Side-chain swaps in a nanobody against a bacteriocin-protection protein

The nanobody covered a patch of helices and adjoining loops, where hydrophobic side chains lay among charged ones. This surface belonged to a bacterial bacteriocin-protection protein of the YdeI/OmpD-associated family.

Target sequence: MSQRNTRLPEPSRAQAPRERALVEAPGDTSAEGSRLSSETRSFETPLQLEAWLASHHATKQELWVRMFKKESGMPTVTWSDCVVAAIAWGWIDGQRKSLDDVSFLQRLTPRRAKSNWSKKNCEHAERLIAEGRMQPSGLAHVEAARQDGRWERAYAGSSEMVIPDDFLEALQKDPAASAFFATLDRRNLFAIYLRLQTAKRPETRQKRITTLIAELAGGKAIH

Starting nanobody: QVQLQESGGGLVQPGGSLTLSCAASGYTNGIIHTGWFRQAPGKENEGVAAIIFTLDTTTYADSVKGRFTISRDNAKDTVYLRMNSLKPEDTAIYYCASFTRNYEKKQGRFYWGQGTQVTVSS

Predicted starting complex, target first:
């Protein structure tokens, strides 16, 4: 070990830059269709991933994101970053596979027109819309899912959108709030659920219940 | 569990009438209110009418007051929406939703139907 020639030529350059661990698939000829357009990228920040999607979301059919494991210490986008960025541009996370000792791959693809929505992805989409980060291609998928019932089914297939009894007790004491509550669509019901679920302290929770009831009694939509 | 099935949609001329039905099955004794909602292409979902069983009251969106009537038949577990004087802007997918309360589990849940298309066009 100690007697290595320090002047050895570097014959390994061809292996490192073009090998599977760091680069796109071998033999990539972008002139062909989707079977040759497999692409692998790494991103240090969510903004870099979003920039790629901004440039390619309408023309590419997949992206493999190389993500580094936490123990590697390498800066990398997270799985959550990939999910959020994909939703903003009308894409969706898919298959995940190992690449090497320090990294793995997360596949992103365009969302199909009838793909299902999870409750968590609906929450991400609502946040993106509220923050002004949702893009037209992502919003089109959200609107389609709202129109054909997939949005509402995302909440119905989960026990997590459950309206708690302390809110219901307060609600039933106010006939005007009860009447308006009965007219609320699923987006407004989800907003109520979220405000109640994020109130960890009893004082905060009671204040939110009081505020919600007053808004409902005045006929004010929550979302 | 509650299942809801809408029926009665279709194509109608302006000024015409339709009656929508929302038939509930399953554990219907826990239903507290049932409402009708609609979504037109490119528009947000909106509440149209609701009947609150526990308050014995009905409520309507301003856009349909005087034209639509919500009612129920308890013997058939069915809620109706009678729509008169229909306008092109009433064109939408209409669906019902029921809110249930489980006092033992101290929680409420919503159930939605699949929807029925109403088209008002000449």

All structures and binding outcomes were computed, not measured. Numbering runs sequentially along each chain, so residues up to 122 mentioned here are the binder's and higher ones the target's. Each variant was built on the best design so far, the template, and its swaps were discarded unless it became the new template.

1. With tyrosine in place of Leu55 and glutamate in place of Gln107, the model expected binding to rise. In CDR2, the second binding loop, leucine had rested against the target's Pro175. Tyrosine kept that contact, reached Asp174 and Ser178, and hydrogen-bonded to the backbone of Gln172 and Asp174. Position 107, in CDR3, lay against Val162 as before. Elsewhere, Ile32, His33 and Ile52 gained contacts, while Phe37, Arg101 and Trp112 lost some. Tyrosine's hydroxyl offered a plausible explanation, although neither swap was tested alone. This variant became the template.

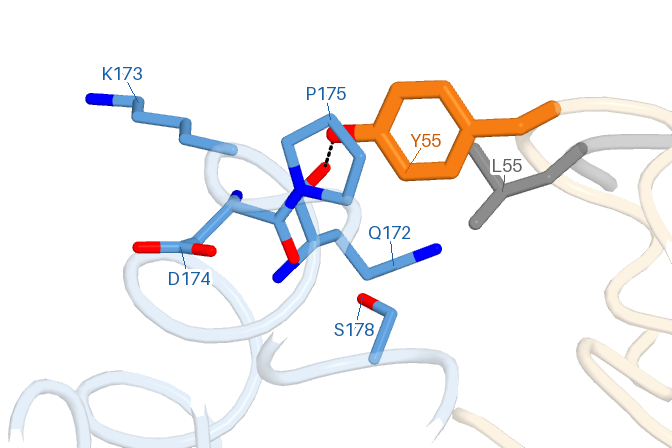
Tyrosine (orange) in place of Leu55 (gray), with the target's Gln172, Asp174, Pro175 and Ser178 in blue. Dashes in these pictures mark polar contacts in a single prediction; a bond that most other predictions lack is treated as absent in the text.

2. With isoleucine in place of Thr59 and threonine in place of Phe110, predicted binding deteriorated sharply. Thr59 in CDR2 had only grazed Ala179 and Thr183, whereas Phe110 in CDR3 had packed against Leu189. The variant could not be placed reliably, perhaps because small, polar threonine covered that leucine poorly.

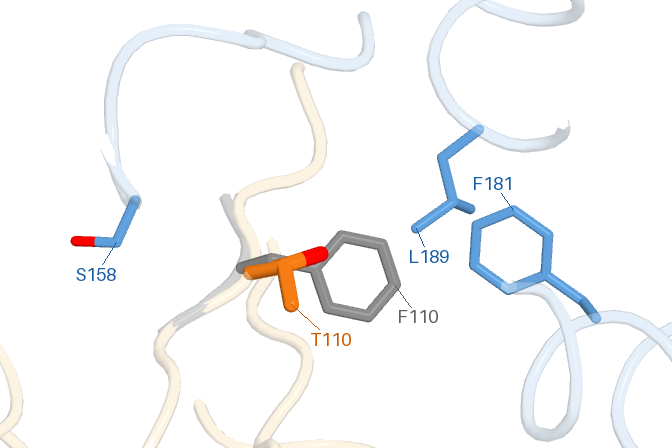
Threonine in place of Phe110, overlaid on the template's pose near the target's Phe181 and Leu189.

3. Leucine in place of Gly108, with phenylalanine in place of Arg109, was computed to be highly detrimental. Both sites lay in CDR3: Gly108 had made a main-chain hydrogen bond with Ile163, and Arg109 had bonded to the backbone of Ser159. No dependable complex emerged. A side chain at 108 may have crowded the closely paired backbones.

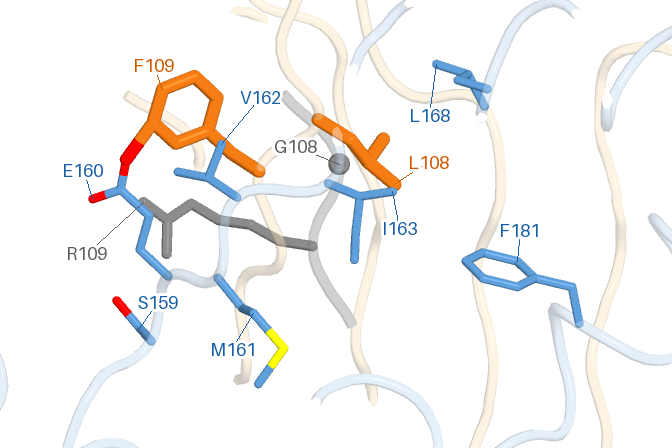
Leucine and phenylalanine in place of Gly108 and Arg109, beside the target's Ser159 to Ile163.

4. Valine in place of Arg101 and leucine in place of Glu107 were predicted to make a far looser partner. Arg101 in CDR3 had formed a salt bridge with Asp165, hydrogen-bonded to Gln172 and leaned on Leu168 and Glu169; Glu107 had touched Val162. Valine lacked arginine's reach and charge, which could explain why the binding geometry became uncertain.

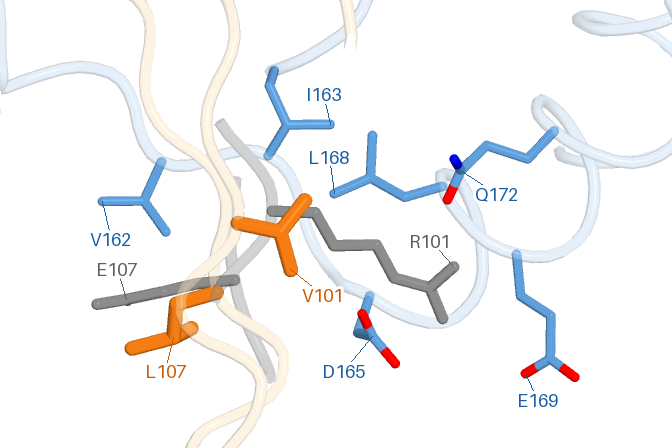
Valine and leucine in place of Arg101 and Glu107, overlaid on the template's pose near the target's Val162, Asp165 and Gln172.

5. For isoleucine in place of Tyr103 and asparagine in place of Arg109, the model expected binding to fall steeply. Tyr103 in CDR3 had merely brushed Gln172, so suspicion fell on asparagine, possibly too short to preserve the bond to Ser159. There was no trustworthy structure to confirm this.

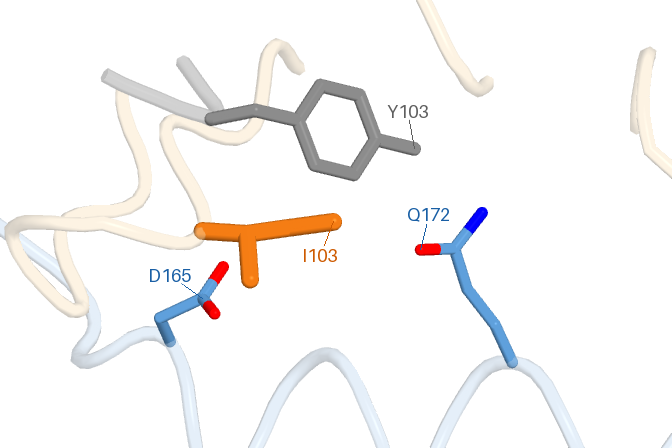
Isoleucine in place of Tyr103, overlaid on the template's pose near the target's Asp165 and Gln172.

6. With leucine in place of Gly108 and histidine in place of Tyr111, modelled binding worsened greatly. The new contacts were unresolved, but Tyr111 in CDR3 had made no lasting contact with the target. Disturbed pairing between position 108 and Ile163 seemed the likelier cause.

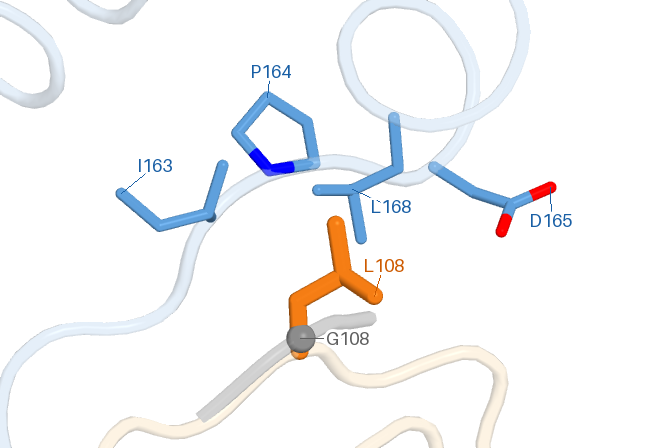
Leucine in place of Gly108, overlaid on the template's pose near the target's Ile163 and Leu168.

7. Arginine in place of Tyr55, with phenylalanine in place of Tyr103, was predicted to be very damaging. Position 103, at the fringe near Gln172, lost only a hydroxyl. Position 55 traded the ring lying against Pro175 for a flexible, charged chain, probably the greater disturbance, though the variant's placement was uncertain.

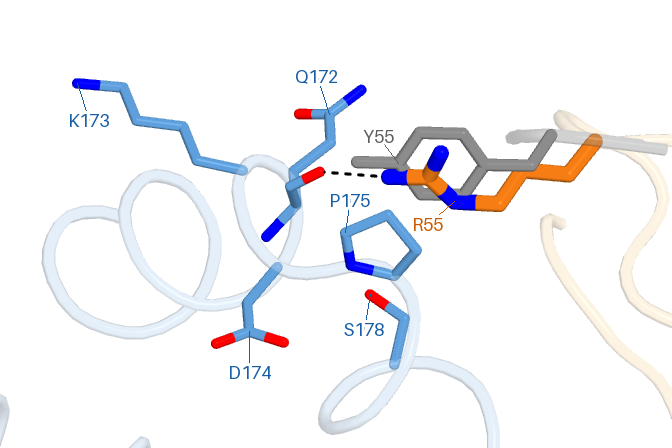
Arginine in place of Tyr55, near the target's Gln172, Asp174 and Pro175.

8. Given isoleucine in place of Tyr55 and tyrosine in place of Arg101, the nanobody was expected to be a much weaker partner. No convincing complex was found. Isoleucine had no hydroxyl to offer the backbone of Gln172 and Asp174, and tyrosine no charge for Asp165, so either swap could have contributed.

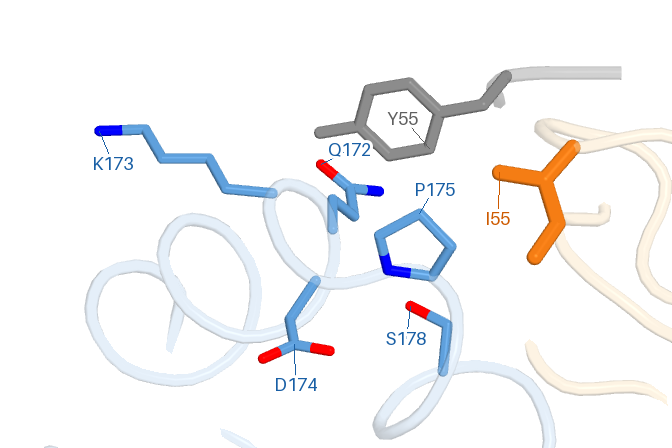
Isoleucine in place of Tyr55, near the target's Gln172, Asp174 and Pro175.

9. For glutamine in place of Arg109 and leucine in place of Phe110, the model expected a large drop in binding. The original pair had engaged Ser159 and Leu189; the new pair could not be located with confidence. Keeping one site polar and the other hydrophobic was apparently not enough.

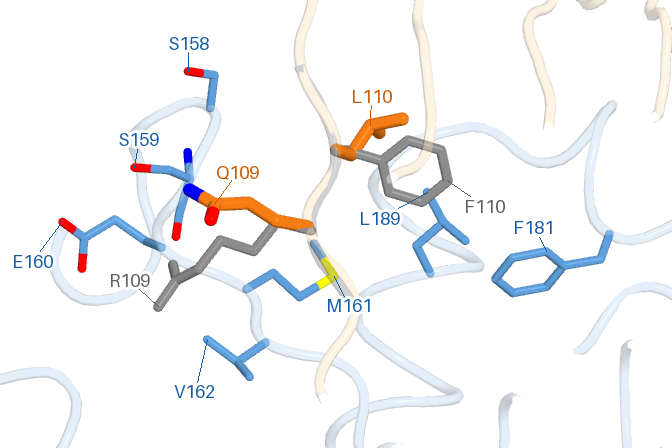
Glutamine and leucine in place of Arg109 and Phe110, overlaid on the template's pose near the target's Ser159, Phe181 and Leu189.

10. With tryptophan in place of Arg101 and lysine in place of Arg109, computed binding declined severely. Lysine preserved the charge at 109, but bulky, neutral tryptophan could not replace the salt bridge to Asp165. That loss may have been why no clear binding mode remained.

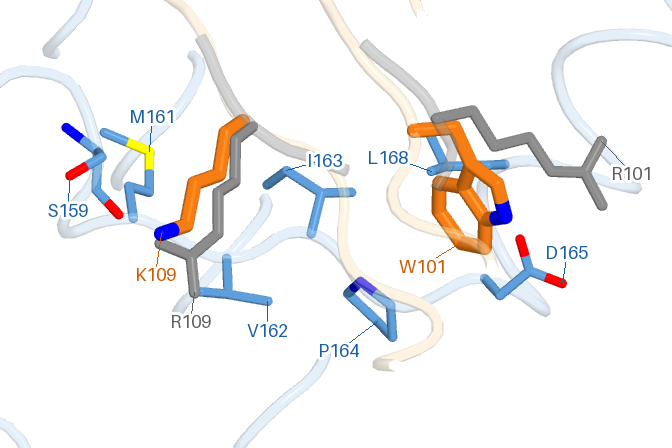
Tryptophan and lysine in place of Arg101 and Arg109, overlaid on the template's pose near the target's Ser159, Asp165 and Leu168.

11. The predicted verdict on histidine in place of Gly108 and proline in place of Arg109 was strongly unfavorable. Histidine added bulk where glycine had met Ile163, and proline restricted the backbone where arginine had engaged Ser159. Both could have distorted the loop, although no reliable complex showed how.

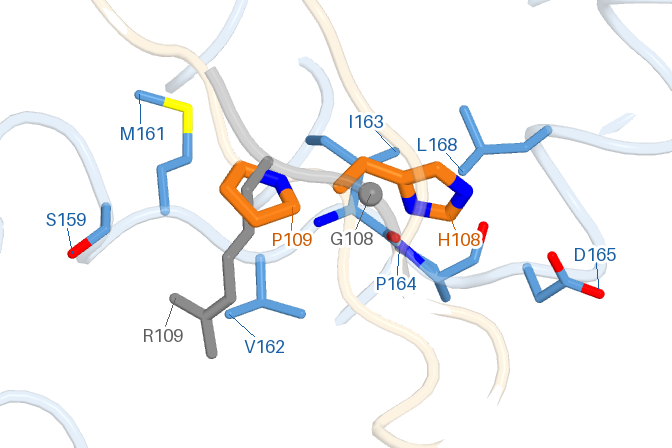
Histidine and proline in place of Gly108 and Arg109, overlaid on the template's pose near the target's Ser159 and Ile163.

12. Tyrosine in place of His33 and glutamine in place of Glu107 made a far looser partner in the model. His33 in CDR1 had sat against Phe181 and Ala182. Glutamine had already been accommodated beside Val162 in the starting design, so the larger ring at 33 was the likelier reason that this variant had no settled position.

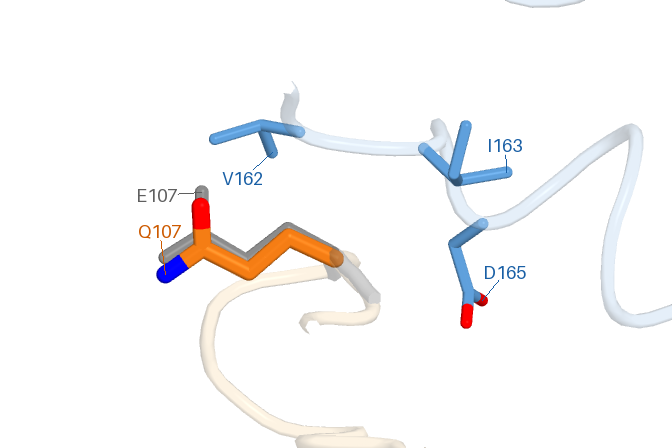
Glutamine in place of Glu107, near the target's Val162, Ile163 and Asp165.

13. For valine in place of Ile32 and asparagine in place of Gly108, binding was expected to fall heavily. Valine shortened a CDR1 side chain that had touched Gln172. As with the other replacements of Gly108, the complex was poorly defined, suggesting little room for a side chain beside Ile163.

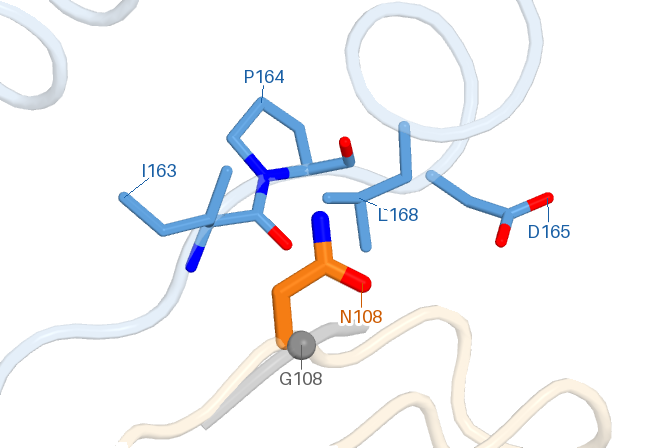
Asparagine in place of Gly108, overlaid on the template's pose near the target's Ile163 and Leu168.

14. With tyrosine in place of Arg109 and serine in place of Phe110, predicted binding weakened drastically. The swaps removed both the arginine bonded to Ser159 and the ring covering Leu189. No credible arrangement resulted, consistent with a need for phenylalanine's bulk, though that was never isolated.

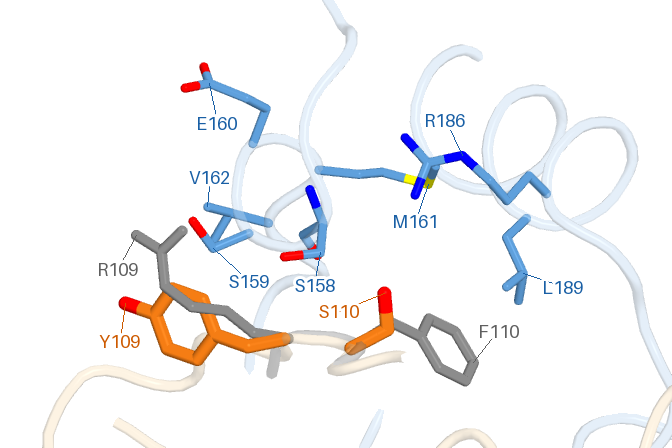
Tyrosine and serine in place of Arg109 and Phe110, overlaid on the template's pose near the target's Ser159 and Leu189.

15. Methionine in place of Thr34, with leucine in place of Phe99, was computed to be highly beneficial. Position 34 in CDR1 had no persistent target contact before or after. In CDR3, Leu99 retained Leu168 and Phe181 but gave up Ile163, which Phe110 now touched. Ile32 gained Leu168, and Ile52 lost Ala182. The smaller leucine may have let its neighbors settle, or methionine may have improved internal packing; the contacts alone did not explain so large a gain. This variant became the template.

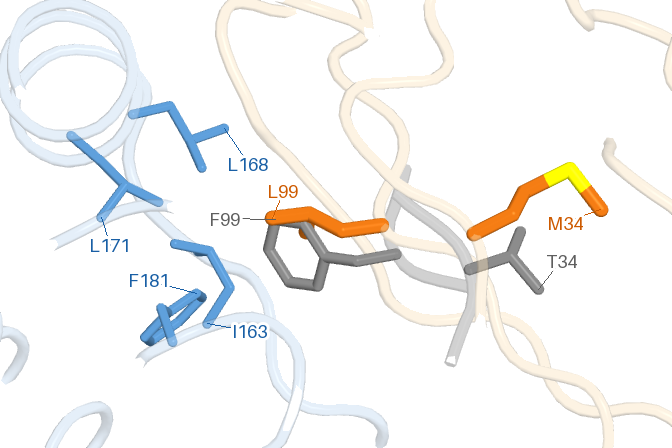
Leucine and methionine in place of Phe99 and Thr34, with the target's Ile163, Leu168 and Phe181.

16. Leucine in place of Ile52 and isoleucine in place of Arg109 were predicted to give a much looser partner. Position 52 in CDR2 still met Ser178 and Ala179. Arg109 had formed a salt bridge with Glu160 in this template, whereas isoleucine simply rested against it. Phe110 and Trp112 gained backbone hydrogen bonds and Tyr111 reached Glu160, but Ile32 lost Leu168 and Tyr55 lost Asp174. These losses, with the salt bridge, presumably outweighed the gains.

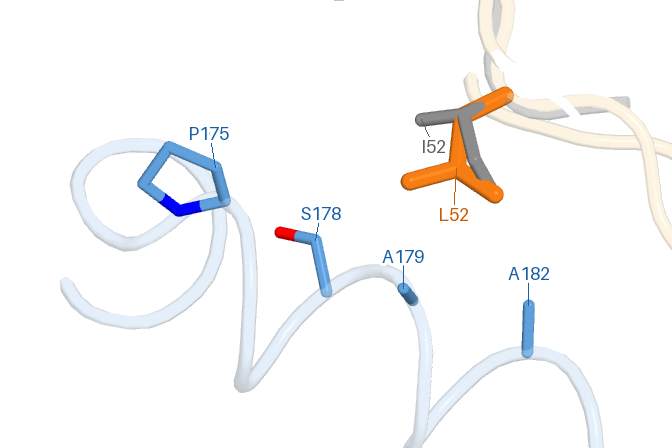
Leucine in place of Ile52 near the target's Ser178 and Ala179, with the template overlaid on the new pose.

The best design was variant 15, carrying Met34, Tyr55, Leu99 and Glu107. It was predicted to bind far better than the starting nanobody, with moderate confidence in its interface.

Final sequence: QVQLQESGGGLVQPGGSLTLSCAASGYTNGIIHMGWFRQAPGKENEGVAAIIFTYDTTTYADSVKGRFTISRDNAKDTVYLRMNSLKPEDTAIYYCASLTRNYEKKEGRFYWGQGTQVTVSS

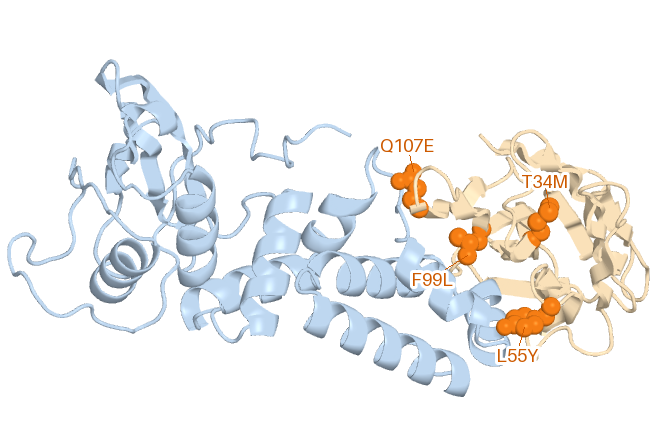
The final complex, with the target pale blue, the binder pale orange and side chains that differ from the start as orange spheres.

Against this target, the predictions favored hydrophobic cover for Ile163, Leu168, Phe181 and Leu189, supplied by the binder's Ile32, Leu99 and Phe110, with Met34 accompanying Leu99. Around that center they favored arginines at 101 and 109, facing Asp165 and Glu160, and a tyrosine at 55, introduced with Glu107, that could both pack and hydrogen-bond to backbone. Glycine at 108 suited the main-chain pairing with Ile163. The swaps to avoid, each seen only alongside another, were adding a side chain at 108, shrinking Phe110, enlarging His33, and replacing Tyr55 or either arginine.